# A minibinder against the formate hydrogenlyase transcriptional activator

The target is the formate hydrogenlyase transcriptional activator of Enterobacteriaceae.

Target sequence: MSYTPMSDLGQQGLFDITRTLLQQPDLASLCEALSQLVKRSALADNAAIVLWQAQTQRASYYASREKDTPIKYEDETVLAHGPVRSILSRPDTLHCSYEEFCETWPQLATGGLYPKFGHYCLMPLAAEGHIFGGCEFIRYDDRPWSEKEFNRLQTFTQIVSVVTEQIQSRVVNNVDYELLCRETR

Starting binder: DDKERKFLKKFDRFARQIKRFLRIFAQFLDENDDDDDDDGEEDLLKAFKFLASYFFPDFIKEFR

Predicted structure:
Amino acid sequence: MSYTPMSDLGQQGLFDITRTLLQQPDLASLCEALSQLVKRSALADNAAIVLWQAQTQRASYYASREKDTPIKYEDETVLAHGPVRSILSRPDTLHCSYEEFCETWPQLATGGLYPKFGHYCLMPLAAEGHIFGGCEFIRYDDRPWSEKEFNRLQTFTQIVSVVTEQIQSRVVNNVDYELLCRETR
Amino acid sequence: DDKERKFLKKFDRFARQIKRFLRIFAQFLDENDDDDDDDGEEDLLKAFKFLASYFFPDFIKEFR
């Protein structure tokens, strides 16, 4: 059995995290689990899940900035012009200070969706080359993430992308099954 | 026939779930490996055993 320091996420730690995220029944629960995970890991103070809705060209946002329980709500058009739109065209991690965030997206900064923070990070949620949203991470300290810390957040985000698709697939399948049961007359 | 087609479809879904996580785990292990040894097959087998043990009960329940 190989030895891995606690400061480095080892293989068993990866299995435990994967199990925890896979056990979440819905997107709000998944976001809460992710937020607690990054808090316990000292990687971030809060996490959010943002999903792009191609039909409406708006983002669905799962976050609770003032409580542990994330609140699902539909985004106003302001988020469609924010950082999520930027990663849809350039699928890279986006990160910035609070000052840069306010200069770049002043409507989001004043909209009450975000507290004052030190650093912001957005990582794309992708499946088979298609970007369908992102994970937002916030630090209240004015401390940028290191490369190791970004790699950790990226691993979590990759797991979240698979789990998110499974959650969304269950919802679609349940609706289709219920419609089939009603319409077989 | 329809029984074989239904089984293979469900097995393919089970296998795809495992494959997606294995790619994430393989990338993670490659990026975080400070020891360049050649037992990567052993690490992937451990990851497969974990994933199979997690997903196999759900797969079996589909054949009640």

No binding experiments underlie this account; every structure and outcome is a computed prediction.

## The first helix and its neighbours

The first trial changes binder phenylalanine 25 to tryptophan, which is predicted to underperform the baseline, here the starting design, by a wide margin. Trp25 keeps the packing on target Leu14, Phe15 and Thr18 and adds a hydrogen bond to Thr18. However, the binder shifts, and second-helix contacts with target Gln11 and Arg19 are lost, suggesting that the larger ring fits poorly.

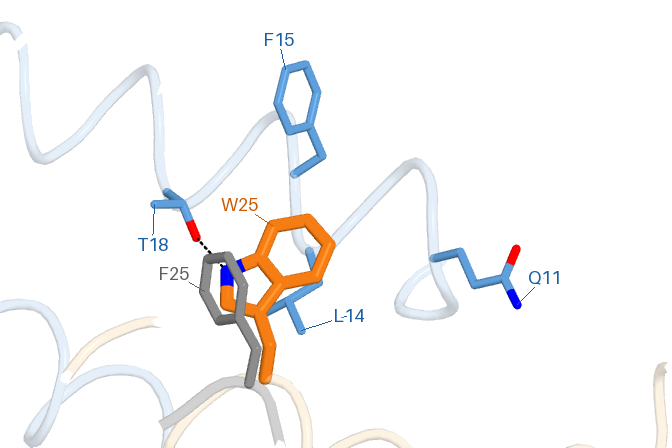
Phenylalanine 25 to tryptophan beside target Leu14, Phe15 and Thr18, with the old side chain gray, the new one orange and target residues blue. These views use one predicted model apiece and draw its polar contacts as dashes; the description keeps to bonds found in a majority of the models.

Changing phenylalanine 21 to glutamate together with alanine 47 to isoleucine is predicted to be far worse. In the baseline, Phe21 rests on target Thr18, Leu22 and Val162, and second-helix Ala47 on target Phe15. The variant has no reliable bound arrangement, and either charge at 21 or bulk at 47 could be responsible.

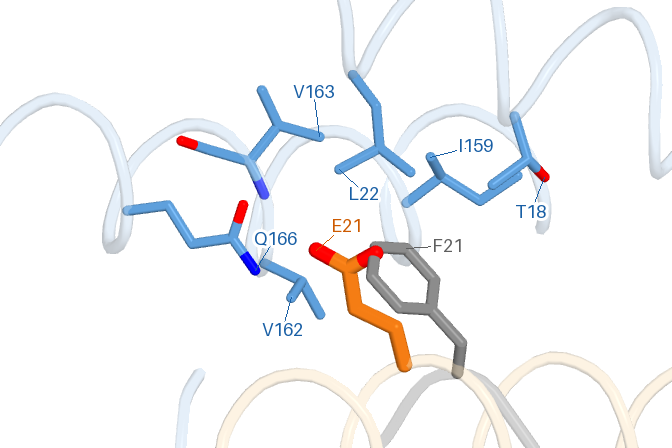
Phenylalanine 21 to glutamate, laid onto the earlier pose near target Thr18, Leu22 and Val162.

Introduced together, arginine 20 to isoleucine and lysine 46 to histidine are a setback for predicted binding. Ile20 still touches target Val162 but cannot form arginine's salt bridge to Glu165. His46 gains a hydrogen bond to target Gln11 and packs on Gln11 and Phe15, which lysine only grazed. The lost charge pair is a plausible cause, although the binder also moves and neither substitution is tested alone.

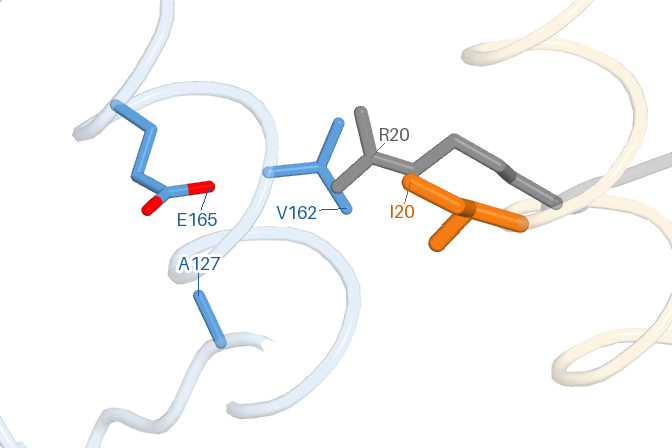
Arginine 20 to isoleucine beside target Val162 and Glu165.

According to the model, glutamine 17 to methionine with glutamine 27 to methionine probably leaves recognition intact. Met17 packs on target Val162 and Gln166, while Met27 gives up a hydrogen bond to target Gln158. Gain and loss may cancel, or both may be minor; the baseline stands.

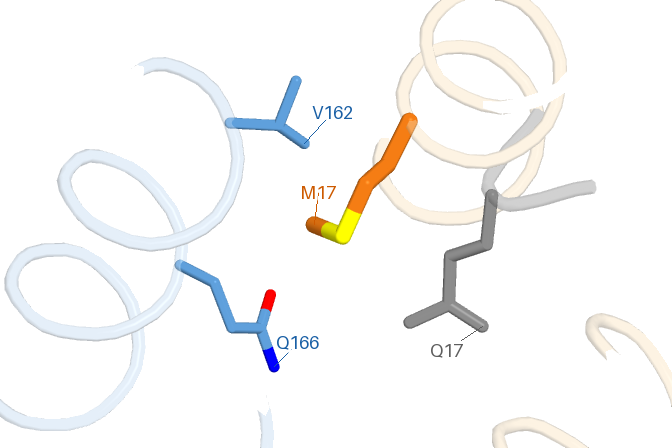
Glutamine 17 to methionine beside target Val162 and Gln166.

## The central phenylalanines

Phenylalanine 21 to aspartate, combined with phenylalanine 28 to isoleucine, sharply reduces predicted affinity. Both rings occupied largely nonpolar sites, Phe28 lying against target Leu9, Leu14 and Thr155. No dependable complex emerges, and burying a carboxylate at 21 is the likelier difficulty.

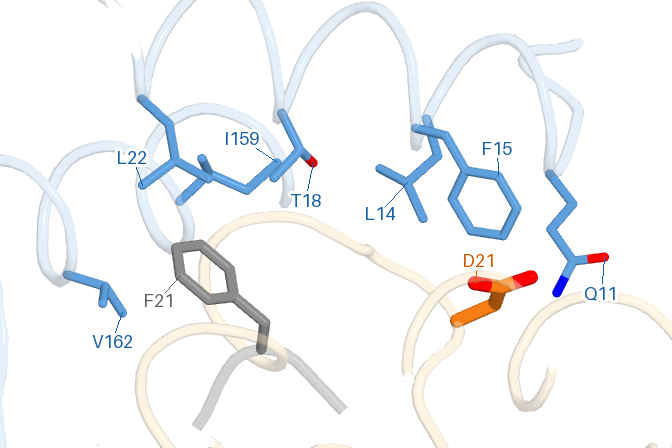
Phenylalanine 21 to aspartate, laid onto the earlier pose near target Thr18, Leu22 and Val162.

On its own, phenylalanine 28 to isoleucine is predicted to weaken binding, though less severely. Ile28 retains target Leu14 and Thr155 but no longer reaches Leu9, and the binder shifts. The ring's reach appears useful, and this milder loss implicates Asp21 in the preceding trial.

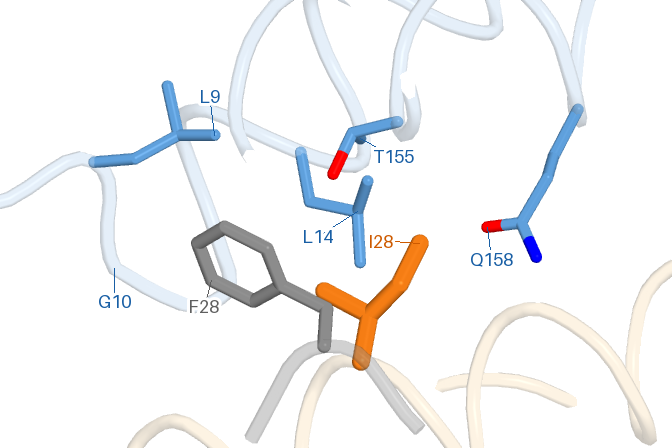
Phenylalanine 28 to isoleucine beside target Leu9, Leu14 and Thr155.

Phenylalanine 21 to glutamate alone falls far below the baseline in the predictions. Again no convincing complex forms, so this substitution suffices without Ile47. A charge among target Thr18, Leu22 and Val162 presumably sheds its water without finding a compensating partner.

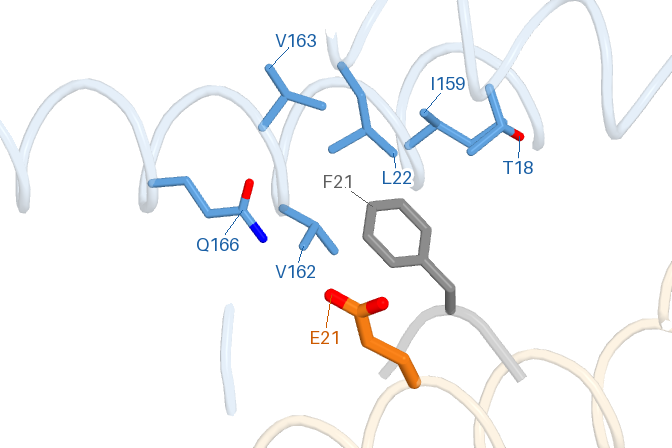
Phenylalanine 21 to glutamate, laid onto the earlier pose near target Leu22, Ile159 and Val162.

On the second helix, the prediction for phenylalanine 50 to tyrosine is, in a word, worse. The ring keeps target Phe15 and Arg19 but trades Thr18 for Leu22. As the binder moves, Phe21 and Phe25 also lose target Thr18, and Phe25 loses Phe15, so accommodating the hydroxyl seems to loosen the neighbouring packing.

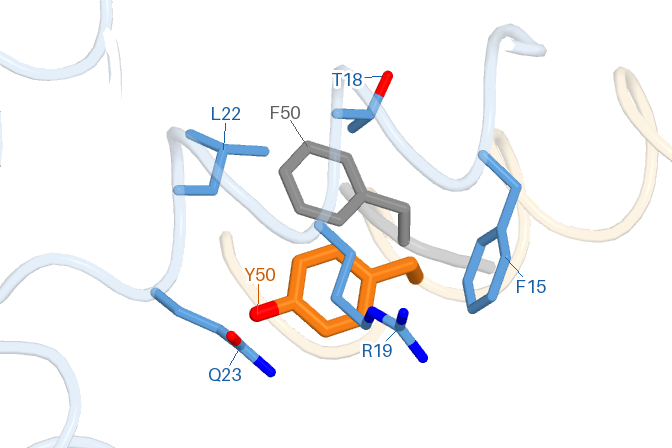
Phenylalanine 50 to tyrosine near target Phe15, Thr18, Arg19 and Leu22, with the old binder laid onto the new pose.

## The face along the target's C-terminal helix

Introduced into the first helix, arginine 13 to tyrosine improves predicted binding and becomes the baseline. Arg13 had no persistent contact, and Tyr13 only brushes target Gln166 and Ser169. The binder resettles, however, allowing its Gln17 to hydrogen-bond to target Gln166, so the benefit may be indirect.

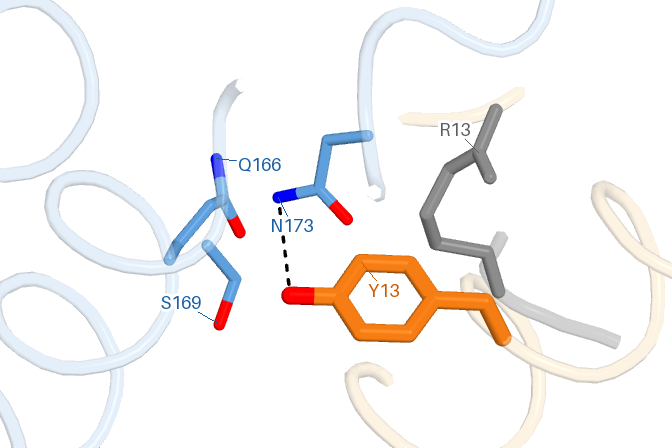
Arginine 13 to tyrosine near target Gln166 and Ser169, with the old binder laid onto the new pose.

In the model, phenylalanine 14 to isoleucine with arginine 20 to lysine probably preserves recognition, and the baseline is retained. Ile14 loses the ring's contact with target Tyr177. Lys20 maintains both the packing on target Val162 and the salt bridge to Glu165, suggesting that either positive side chain serves.

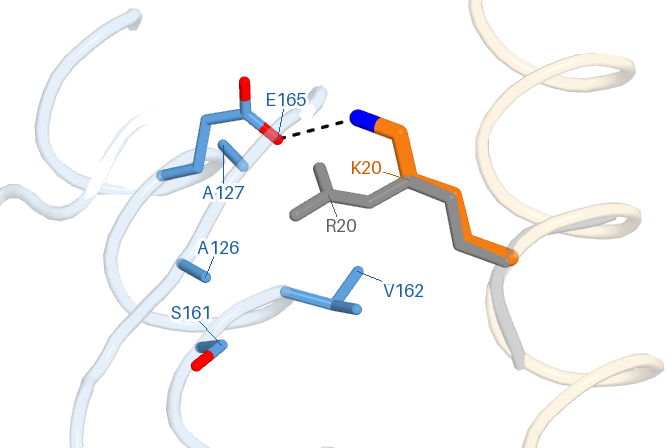
Arginine 20 to lysine beside target Val162 and Glu165.

Isoleucine 24 to valine lowers the computed affinity of the complex. Shorter by one carbon, valine still meets target Gln158 but loses Ile159, probably leaving nonpolar space unfilled.

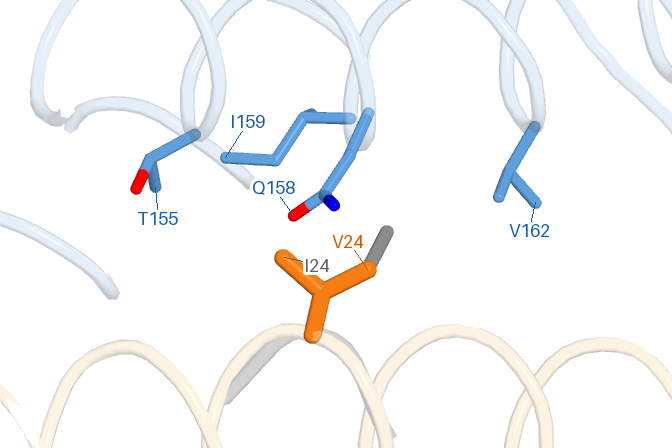
Isoleucine 24 to valine beside target Gln158 and Ile159.

Lysine 3 to tyrosine is predicted to leave binding essentially unchanged and is not kept. Lysine scarcely reached target Glu183, whereas tyrosine lies on Leu180. This contact at the binder's tip apparently contributes little.

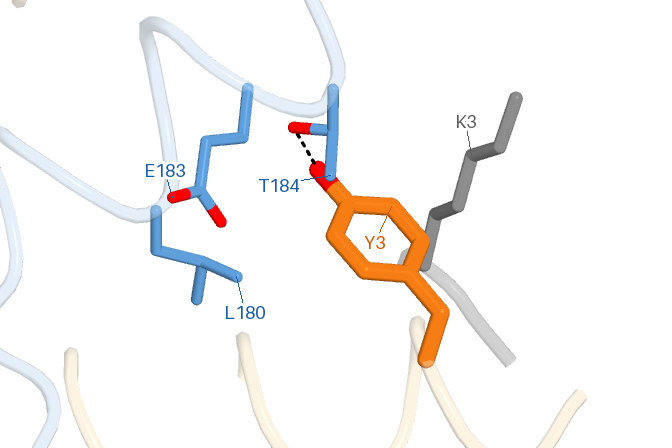
Lysine 3 to tyrosine near target Leu180 and Glu183.

## The flanks of the hydrophobic patch

Leucine 29 to phenylalanine with phenylalanine 55 to tyrosine is predicted to outperform the baseline, and both are carried forward. Phe29 keeps target Gln11 and extends to Phe15. Tyr55 exchanges packing on target Leu22 for packing and a hydrogen bond with Gln166, while binder Tyr13 now hydrogen-bonds to target Glu165. Added nonpolar contact and a well-partnered hydroxyl could each help, but their shares cannot be separated.

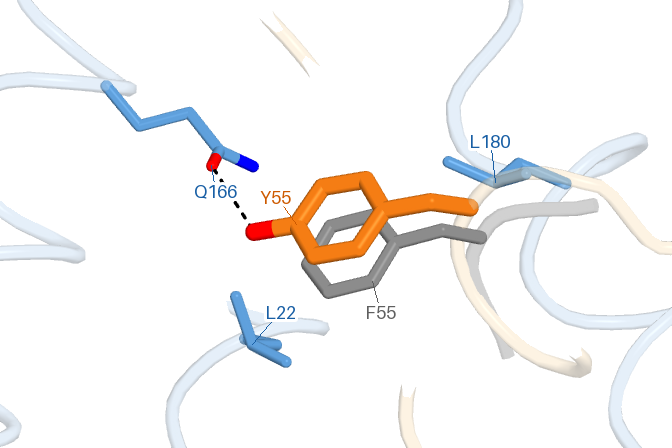
Phenylalanine 55 to tyrosine near target Leu22 and Gln166.

Lysine 46 to aspartate with tyrosine 54 to phenylalanine is best summarized as neutral in the predictions, and neither is adopted. Asp46 adds a hydrogen bond to target Gln11 and contact with Phe15. Phe54 still packs on target Leu22 but lacks the hydroxyl that bonded to its backbone.

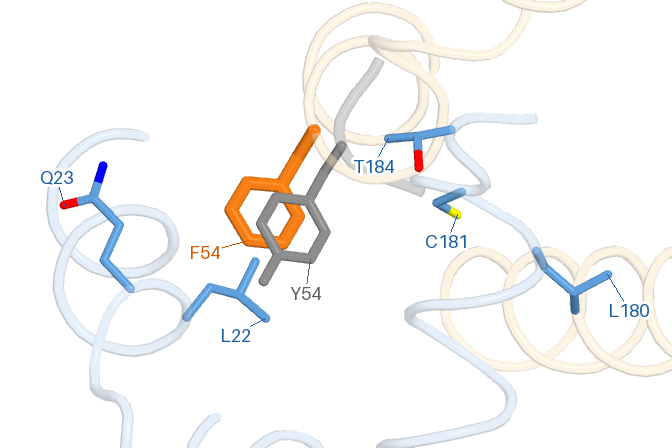
Tyrosine 54 to phenylalanine beside target Leu22 and Gln23.

Arginine 20 to histidine with phenylalanine 25 to isoleucine sets predicted binding back. His20 keeps target Val162 without the Glu165 salt bridge, and Ile25 holds only Leu14, losing target Phe15 and Thr18 as the binder shifts. Either loss could account for the decline.

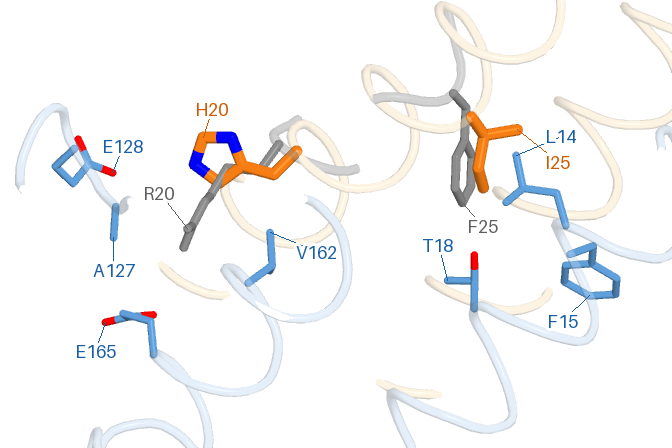
Arginine 20 to histidine and phenylalanine 25 to isoleucine, with target Leu14, Phe15, Thr18, Val162 and Glu165.

By the model's account, phenylalanine 14 to tyrosine with asparagine 32 to leucine probably has little effect on recognition, so the baseline stays. Neither ring at 14 contacts the target consistently in this pose. Leu32 merely skims target Leu9 and Arg152, much as asparagine skimmed Arg152.

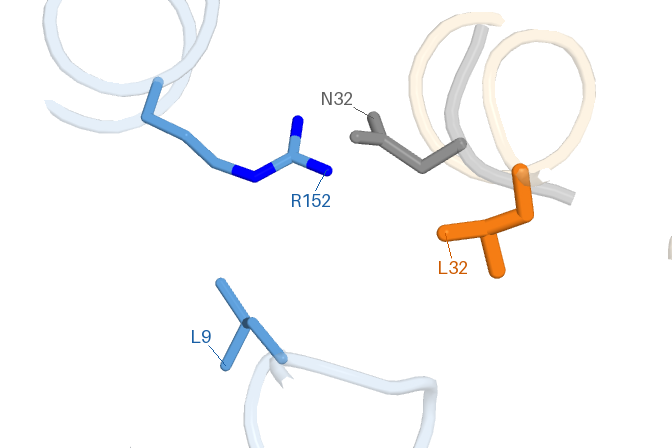
Asparagine 32 to leucine near target Leu9 and Arg152.

Lysine 46 to aspartate alone is neutral for predicted affinity and is not retained. The hydrogen bond to target Gln11 and the contact with Phe15 recur without evident benefit. By inference, the Tyr54 hydroxyl removed in the earlier pairing also matters little.

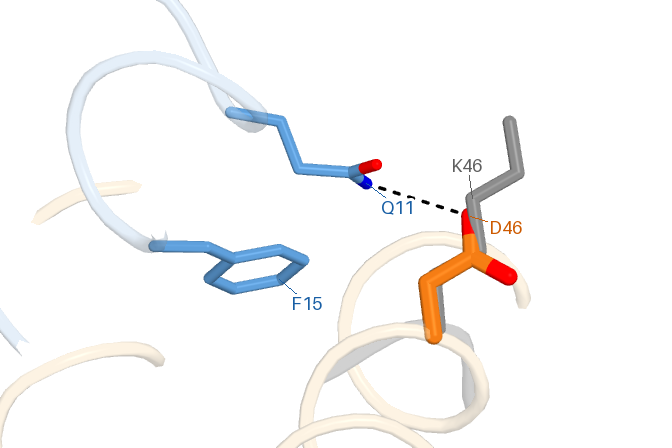
Lysine 46 to aspartate beside target Gln11 and Phe15.

Phenylalanine 21 to leucine is predicted to bind about as well as the baseline, which is kept. Leucine loses target Thr18 but preserves Leu22, Ile159 and Val162. Taken with the acidic variants, this suggests that the site needs hydrophobic bulk but not necessarily a ring.

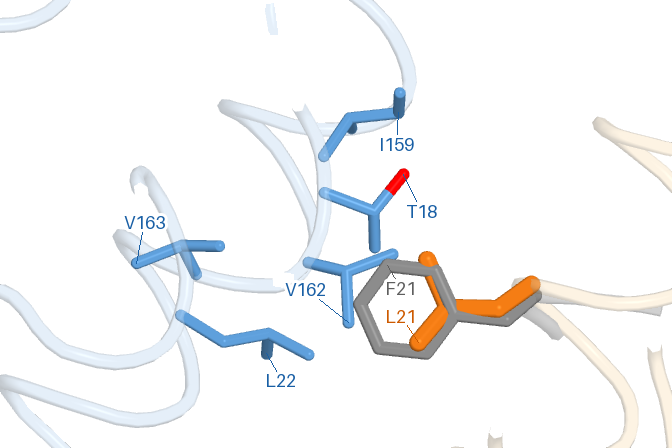
Phenylalanine 21 to leucine among target Thr18, Leu22, Ile159 and Val162.

## What the target asks of a binder

The best design combines arginine 13 to tyrosine, leucine 29 to phenylalanine and phenylalanine 55 to tyrosine. It is predicted to bind far better than the starting design, with a confidently modelled interface.

Final binder: DDKERKFLKKFDYFARQIKRFLRIFAQFFDENDDDDDDDGEEDLLKAFKFLASYYFPDFIKEFR

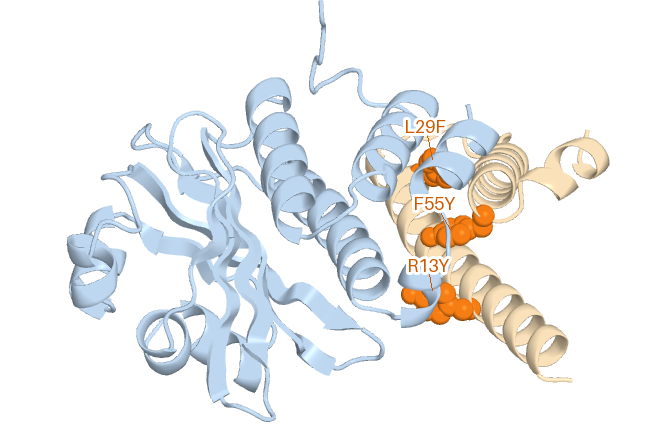
The final complex, with the target pale blue, the binder pale orange and side chains that differ from the start as orange spheres.

The predictions favor a closely fitted hydrophobic core over target Leu9, Leu14, Phe15, Thr18, Leu22, Ile159 and Val162. On the binder, this means phenylalanine or leucine at 21, isoleucine at 24, and phenylalanine at 25, 28 and 50. At the margins they favor tyrosine at 13 and the pairing of Phe29 with Tyr55, the tyrosines hydrogen-bonding to target Glu165 and Gln166. Arginine or lysine at 20 appears desirable opposite target Glu165, although that evidence comes from paired substitutions.

The predictions argue against an acid at binder position 21, tryptophan at 25, tyrosine at 50 and smaller side chains at 24 or 28. The substitutions tried at 3, 14, 32 and 54, and aspartate at 46, make little difference. Additional contacts appear worthwhile only when the core packing survives them.